# Tuning a minibinder against ribosomal silencing factor RsfS

The target is ribosomal silencing factor RsfS from Bacteroidia.

Target sequence: MVNKTRNSDSEHLIEAIVEGIRRKKGLDIINIDLKKLGNTECDNFIICHGNSNTHADSIAHSVEETVEEIENTRVWHKDGYQNAQWILLDYGDVMVHVFQEQYRRFYDLEELWADARIIQIESES

Starting binder sequence: MTRLEEFEKLVERLIKLGARKGVSPEEVLEEVKRVIQKAVEEGYDLEKASNKFYILVIFSVIRNLLQ

The two are predicted to dock like this:
């Protein structure tokens, strides 16, 4: 059983994730904020894409390295590295989704969670 | 519960995604049930199901059926 806080710890984790994405020039970063949808063990999706599966792989690895460096936190569960079309990094209360662009557009998780608050995050600097 | 209502909306939207792949609503619903039943068979307690559990069900259906 995992207990999580929804305040400053999650914000610091998200900042580290975004830094990891930016270090490898991840594209079109969004934060889907799930906190208002009820009692959750997952507060946020951070979504971005790369322009190829190699790029997506590089972004996801950068997130892991950066989060461990800044927050001293290792991913709890990861999935999707084999083909790097949709990589999931589960940090408990925050899930990171790194897509190859065509799969991001096809699955359109933003539409699936259209009732959540969606926040655009600037990609560069 | 609000979690169950949110899940029902997600399943409805998942059915629309499945239609883009030629997957019927019945096939989507069967896969949702299969994923949940497998979790229960592995010891998951549905009475304590979190919003995250239902999110993971949706992701499993997408990966299993719609990729």
């Amino acid at each position: 059983m995992v207990n999580k806080t929804r305040n400053s710890d999650s914000e610091h984790l998200i900042e580290a994730i975004v830094e990891g994405i930016r270090r490898k020039k991840g594209l079109d970063i969004i934060n889907i904020d799930l906190k208002k949808l009820g009692n959750t063990e997952c507060d946020n999706f951070i979504i971005c894409h790369g322009n190829s599966n190699t790029h997506a792989d590089s972004i996801a690895h950068s997130v892991e390295e950066t989060v461990e460096e800044i927050e001293n936190t290792r991913v709890w569960h990861k999935d999707g590295y084999q083909n790097a079309q949709w990589i999931l990094l589960d940090y408990g209360d925050v899930m990171v989704h790194v897509f190859q662009e065509q799969y991001r557009r096809f699955y359109d998780l933003e539409e699936l969670w259209a009732d959540a608050r969606i926040i655009q995050i600037e990609s560069e600097s | 519960m609000t979690r169950l209502e949110e899940f029902e909306k997600l399943v409805e939207r998942l059915i629309k995604l499945g239609a883009r792949k030629g997957v019927s609503p019945e096939e989507v619903l069967e896969e949702v049930k299969r994923v949940i039943q497998k979790a229960v068979e592995e010891g998951y307690d549905l009475e304590k199901a979190s919003n995250k559990f239902y999110i993971l069900v949706i992701f499993s259906v997408i990966r299993n059926l719609l990729q």

All structures and binding outcomes here are computed predictions, with no experimental measurements behind them.

## Trial 1: lysine 52 to arginine

The binder's Lys52, in helix 3, forms a salt bridge with target Asp90, hydrogen bonds to the Gly92 backbone and rests against Glu41, Cys42 and Met95. Predicted affinity following the mutation to arginine turns out essentially unchanged, so the starting design remains the running best. Arginine keeps all these partners except Cys42, suggesting that either long, positive side chain serves.

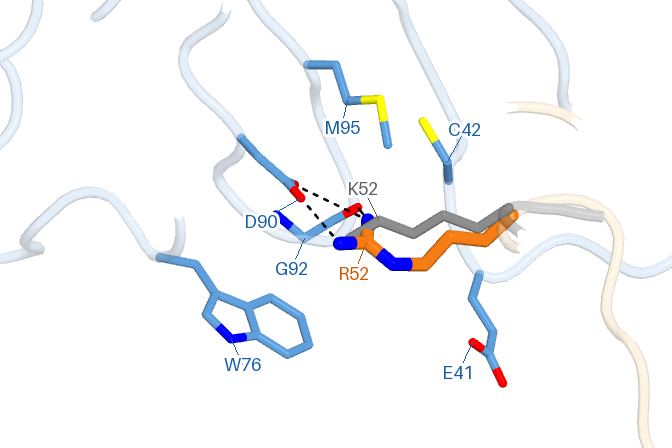
Lysine 52 to arginine near target Asp90, Gly92 and Met95, with the old side chain gray, the new one orange and target residues blue. Only one of the repeated predictions is pictured each time, with dashes for its possible hydrogen bonds; the description keeps to bonds found in a majority of the models.

## Trial 2: phenylalanine 59 to tyrosine

Binder Phe59, in helix 3, nestles among target Phe45, Trp86, His97, Leu109 and Trp113. Introduced into the running best, tyrosine produces no net change in predicted binding and is not kept. The binder shifts, and tyrosine hydrogen bonds to the backbone of target Asp79, Gly80 and Trp86. These bonds may offset the lost hydrophobic packing.

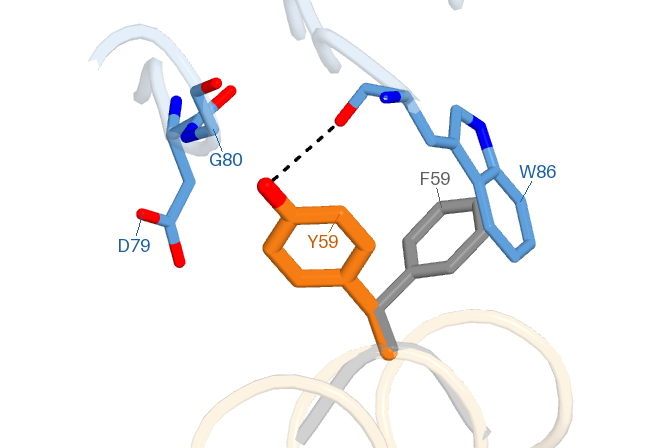
Phenylalanine 59 to tyrosine near target Asp79, Gly80 and Trp86, with the old binder laid onto the new pose.

## Trial 3: leucine 10 to alanine

In the binder's helix 1, Leu10 leans on target Trp113. Trimming it to alanine is neutral for modelled binding, and leucine stays. Alanine only grazes target Leu112, so the larger side chain apparently contributes little in this design.

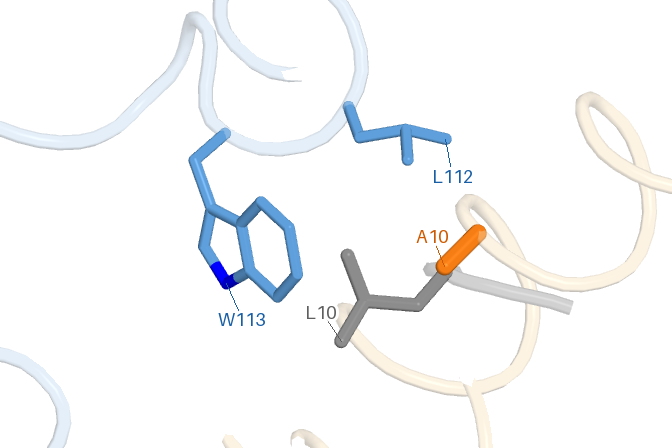
Leucine 10 to alanine beside target Leu112 and Trp113.

## Trial 4: leucine 17 to phenylalanine

Further along binder helix 1, Leu17 touches target Phe106. Introduced into the binder, phenylalanine gives a computed affinity that is conserved, and it is set aside. The ring meets target Tyr107 and Leu112 instead. Other contacts both form and break, so the exchange may simply balance out.

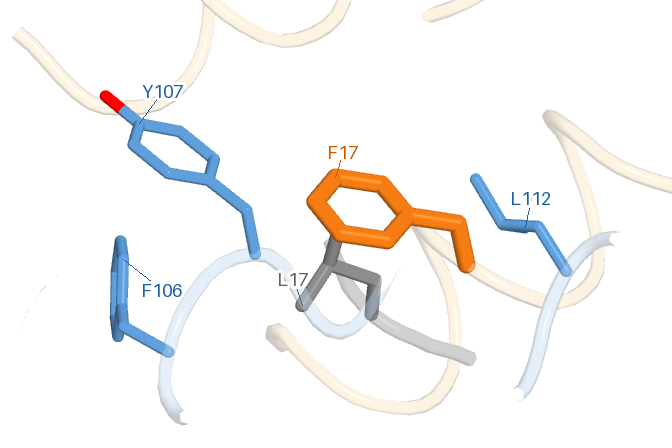
Leucine 17 to phenylalanine among target Phe106, Tyr107 and Leu112.

## Trial 5: glutamate 6 to serine

Binder Glu6, in helix 1, lies close to another negative charge, target Asp115. What serine does, basically, is leave predicted binding as it was, so glutamate remains. Serine finds no lasting partner, and any repulsion it relieves is probably weak.

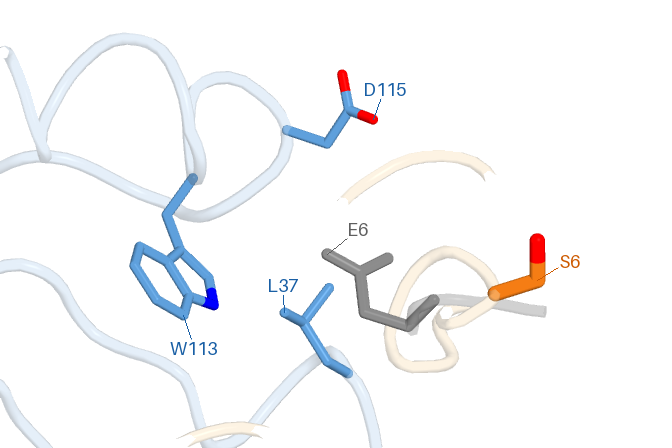
Glutamate 6 to serine near target Leu37, Trp113 and Asp115.

## Trial 6: isoleucine 55 to methionine

Binder Ile55, in helix 3, sits against target Phe45 and Trp113. After the mutation to methionine, the binder shows parity in predicted affinity with the running best, which stands. Of those two partners, methionine keeps only Phe45, a loss that the starting interface seems able to absorb.

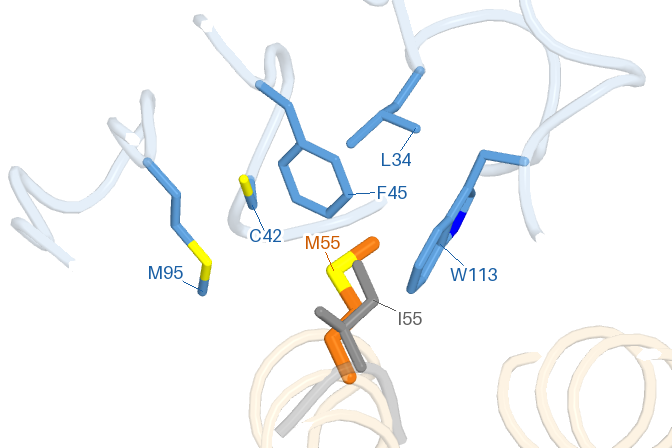
Isoleucine 55 to methionine with target Phe45, Met95 and Trp113.

## Trial 7: lysine 9 to leucine

Lys9, in binder helix 1, makes a salt bridge with target Asp115. Modelled affinity following the mutation to leucine turns out about the same, and lysine is retained. Leucine hardly reaches the aspartate. The bridge looks dispensable, as charge pairs often are when water competes for them.

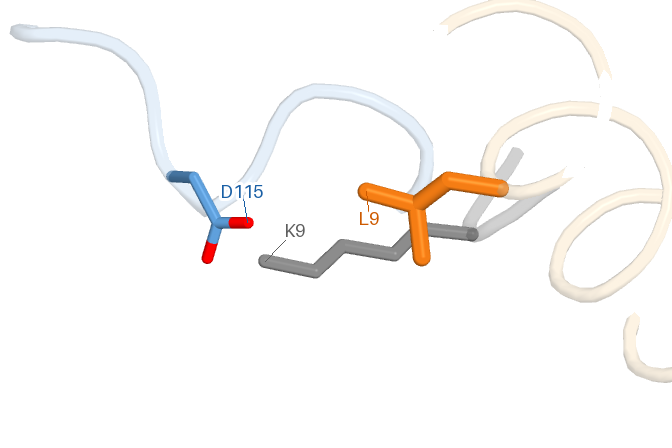
Lysine 9 to leucine beside target Asp115.

## Trial 8: asparagine 51 to glycine

Asn51, at the start of binder helix 3, only brushes target Asn39 and Thr40. Introduced into the running best, glycine produces a predicted gain in binding and is carried forward.

The glycine backbone hydrogen bonds to target Glu41, while binder Ser50 gives up its own hydrogen bond to that residue. With no side chain and more backbone freedom, glycine plausibly lets this end of the helix settle against the target loop.

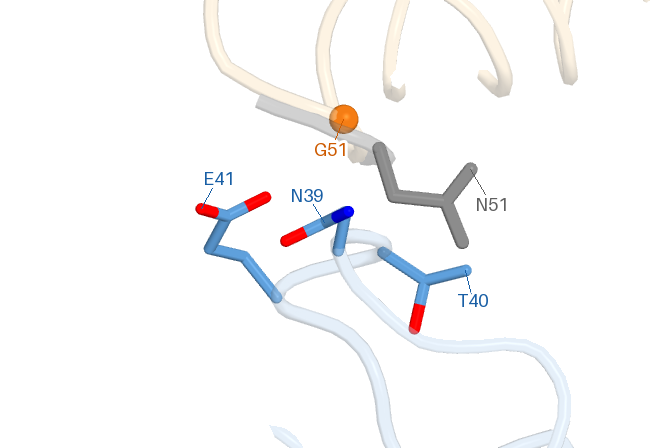
Asparagine 51 to glycine alongside target Asn39, Thr40 and Glu41.

## Trial 9: arginine 13 to asparagine

Binder Arg13, in helix 1, lies against target Leu112, hydrogen bonds to its backbone and forms a salt bridge with Asp115. The mutation to asparagine is unfavorable for predicted binding and is dropped. Asparagine preserves both Leu112 interactions, which points to the missing salt bridge as the likely cost.

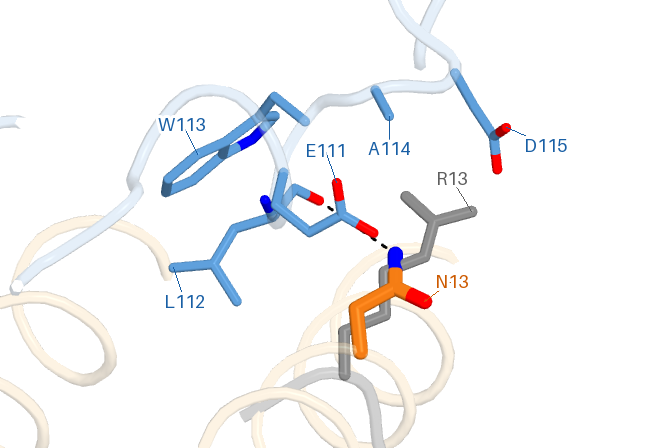
Arginine 13 to asparagine near target Leu112 and Asp115.

## Trial 10: leucine 56 to valine

Leu56, in binder helix 3, presses on target Met95. Placed here, valine gives a modelled affinity that is compromised, so leucine stays. Valine makes no consistent target contact. It is probably too short, and its branching near the backbone also suits a helix less well.

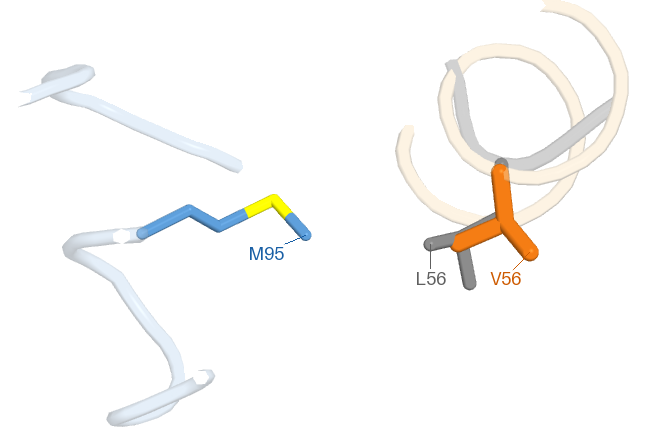
Leucine 56 to valine beside target Met95.

## Trial 11: serine 50 to tyrosine

Binder Ser50, in the loop before helix 3, now has only glancing contact with target Glu41. What tyrosine does, basically, is reduce predicted binding sharply, and it is rejected. The ring does lie against Glu41, so the contacts alone do not explain the drop.

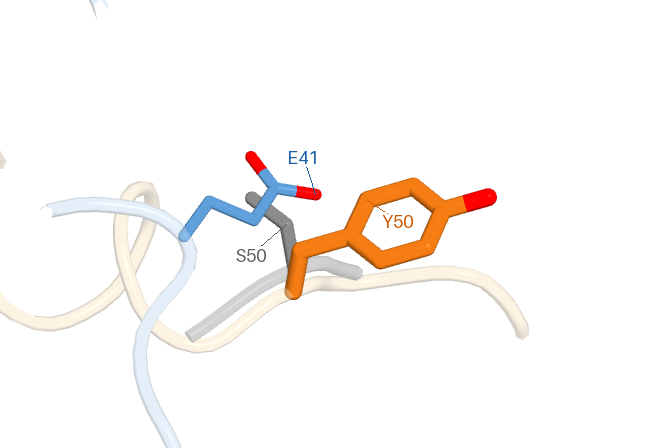
Serine 50 to tyrosine next to target Glu41.

## Trial 12: leucine 66 to phenylalanine

Leu66, in the binder's C-terminal tail, just skims target Phe106 and Tyr107. After the mutation to phenylalanine, the binder shows a predicted gain in affinity, and Phe66 joins Gly51 in the running best.

The new ring packs against both target aromatics, likely because a broad, flat side chain covers a surface that leucine scarcely reaches. Elsewhere, binder Arg3 picks up target Asn39, and binder Leu17 meets target Leu112.

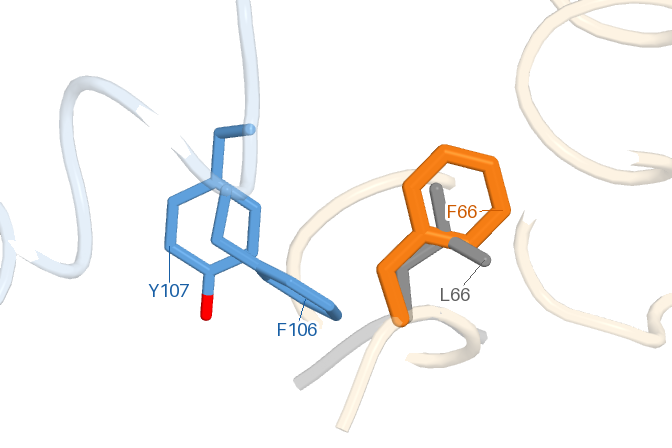
Leucine 66 to phenylalanine with target Phe106 and Tyr107.

## Trial 13: lysine 52 to glutamine

Binder Lys52 still pairs with target Asp90 and contacts Gly92 and Met95, and its backbone now bonds to that of target Thr40. Computed affinity following the mutation to glutamine turns out much lower, so lysine stays.

Glutamine keeps the Gly92 and Met95 contacts but offers Asp90 only a hydrogen bond. Since arginine is tolerated in the starting design, positive charge is probably what matters.

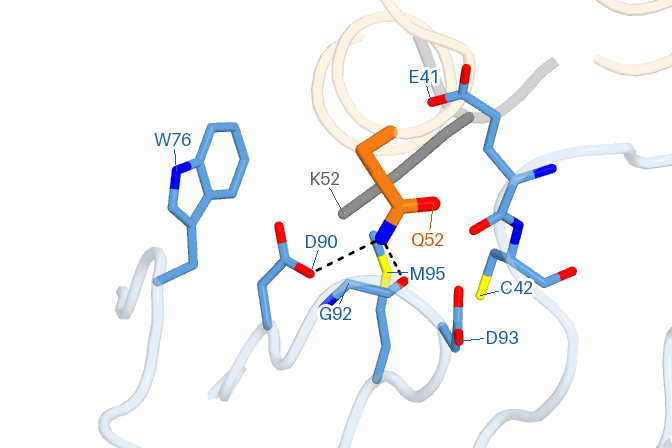
Lysine 52 to glutamine among target Asp90, Gly92 and Met95.

## Trial 14: isoleucine 55 to methionine, with Gly51 and Phe66 present

Binder Ile55 still touches target Phe45 and Trp113. Introduced into this running best, methionine produces a large loss in predicted binding and is discarded.

It contacts target Cys42, Phe45 and Met95 but leaves Trp113, and the binder's N-terminus loses its hold on target Asn39 and Glu41. The same mutation is neutral in trial 6, so the current interface may be less able to accommodate a change of shape.

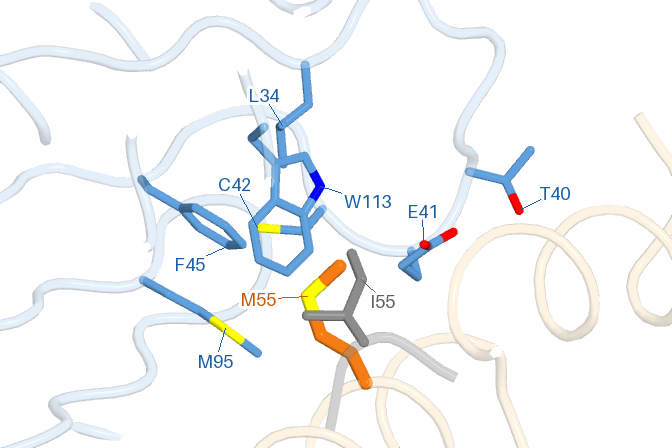
Isoleucine 55 to methionine near target Cys42, Phe45, Met95 and Trp113.

## Trial 15: isoleucine 58 to tryptophan

Ile58, in binder helix 3, lies at the edge of contact with target Leu112 and Trp113. The mutation to tryptophan is strongly unfavorable for predicted binding and is not adopted. No reliable bound arrangement emerges, so there are no new contacts to interpret. The bulky ring may crowd the interface or the binder's own helices.

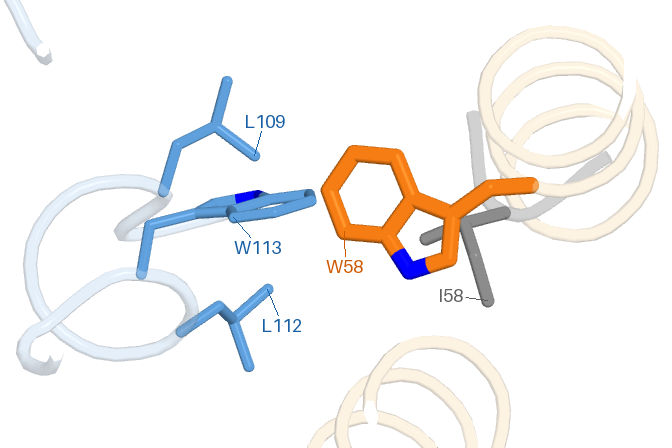
Isoleucine 58 to tryptophan with target Leu109, Leu112 and Trp113.

## Trial 16: phenylalanine 59 to tyrosine, with Gly51 and Phe66 present

Binder Phe59 now contacts target Met95 as well as Phe45, Trp86, His97, Leu109 and Trp113. Introduced into this binder, tyrosine gives a predicted affinity that is severely compromised, and phenylalanine remains.

The binder shifts again, with tyrosine hydrogen bonding to target Asp79 and resting on Trp86 and Leu88. Binder Phe66 also loses target Tyr107. The hydroxyl probably draws the ring out of its hydrophobic pocket, a move that is tolerated in trial 2 but here disturbs contacts acquired since.

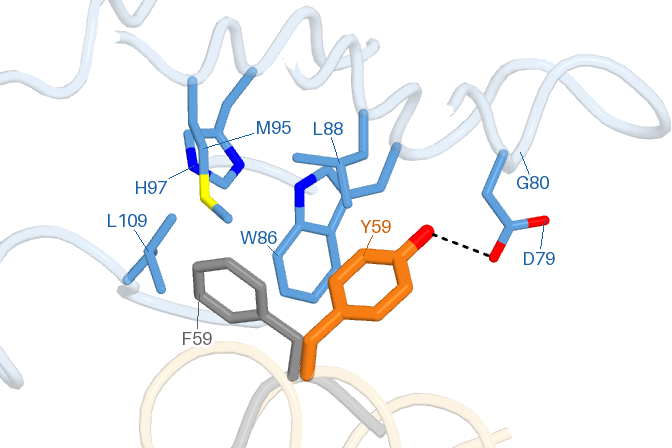
Phenylalanine 59 to tyrosine near target Asp79, Trp86 and Leu88.

## Trial 17: arginine 13 to methionine

Binder Arg13 continues to hold target Leu112 and Asp115. What methionine does, basically, is cut modelled binding steeply, so arginine stays. The variant cannot be placed on the target with confidence. Methionine can supply neither the salt bridge nor the hydrogen bond that asparagine preserves, which may explain the larger loss.

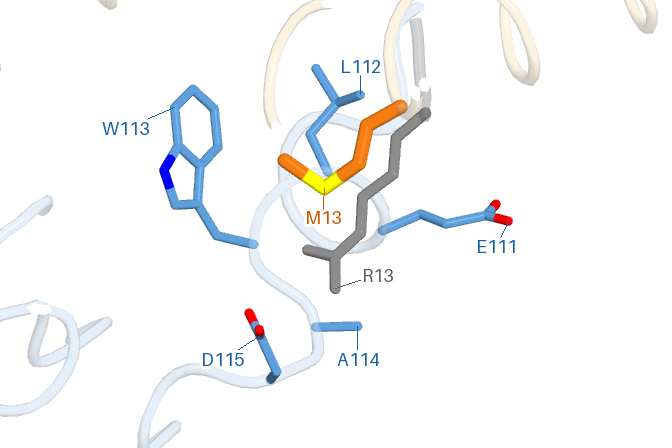
Arginine 13 to methionine near target Leu112 and Asp115, with the variant laid onto the earlier design's pose.

## Trial 18: phenylalanine 59 to valine

Binder Phe59 occupies the largely aromatic pocket around target Phe45, Trp86 and Trp113. After the mutation to valine, the binder shows a large predicted loss in affinity relative to the running best, which stands. Only the Trp86 contact survives. Valine is hydrophobic but apparently too small to span the pocket.

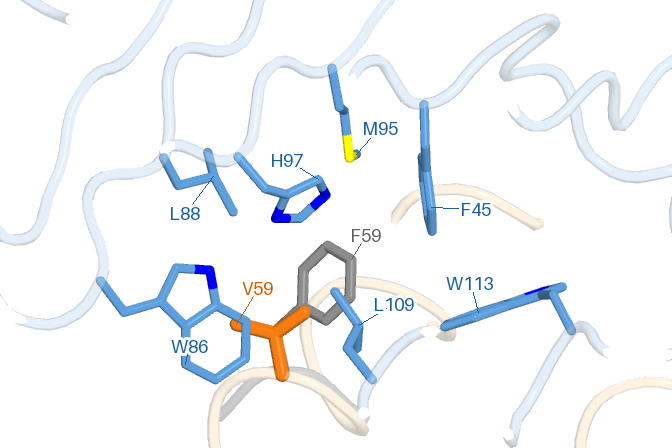
Phenylalanine 59 to valine among target Phe45, Trp86, His97 and Trp113.

## Trial 19: arginine 20 to asparagine

In the running best, Arg20 of binder helix 1 forms salt bridges with target Asp108 and Glu111. Predicted affinity following the mutation to asparagine turns out higher, and the mutation is kept.

Asparagine has no stable target partner, so the contacts do not account for the gain. Possibly the bridges fail to repay the cost of immobilizing arginine and stripping water from the charges.

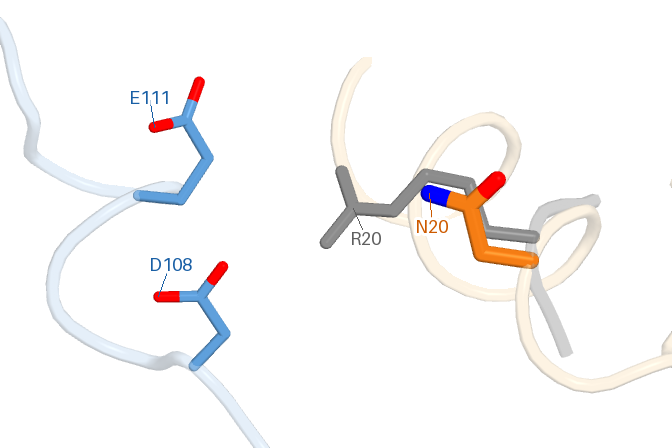
Arginine 20 to asparagine near target Asp108 and Glu111.

## The resulting design and what RsfS wants from a binder

The best design overall combines asparagine 51 to glycine, leucine 66 to phenylalanine and arginine 20 to asparagine. It is predicted to bind far better than the starting design, with a confidently modelled interface.

Final binder sequence: MTRLEEFEKLVERLIKLGANKGVSPEEVLEEVKRVIQKAVEEGYDLEKASGKFYILVIFSVIRNLFQ

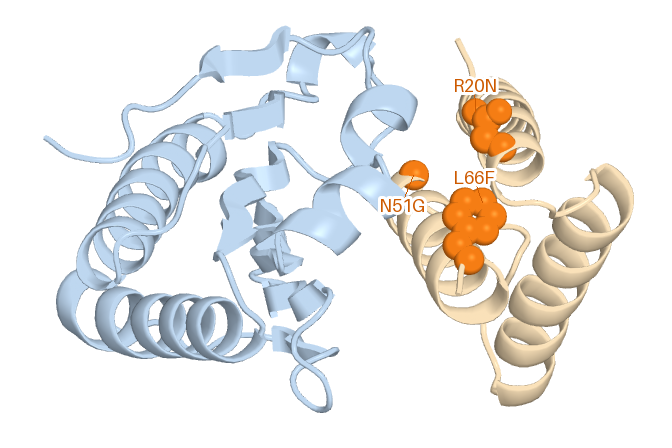
The whole final complex, with the target pale blue, the binder pale orange and side chains that differ from the start as orange spheres.

The predictions favor a hydrophobic face on binder helix 3, centered on phenylalanine at 59 in the pocket around target Phe45, Trp86 and Trp113. Isoleucine at binder position 55 and leucine at 56 support it, and phenylalanine at 66 extends the packing to target Phe106 and Tyr107.

Around that face, they favor a positive charge at binder position 52 for target Asp90, arginine at 13 for target Leu112 and Asp115, and glycine at 51 beside target Glu41. Other salt bridges seem less valuable: binder position 9 tolerates leucine in the starting design, and position 20 does better with neutral asparagine.

In the binder, the predictions argue against removing the charge at 13 or 52, shrinking 56 or 59, and placing bulky aromatics at 50 or 58. Methionine at 55 and tyrosine at 59 are also best avoided, since both look harmless in the starting design but carry a large predicted cost once Gly51 and Phe66 are in place.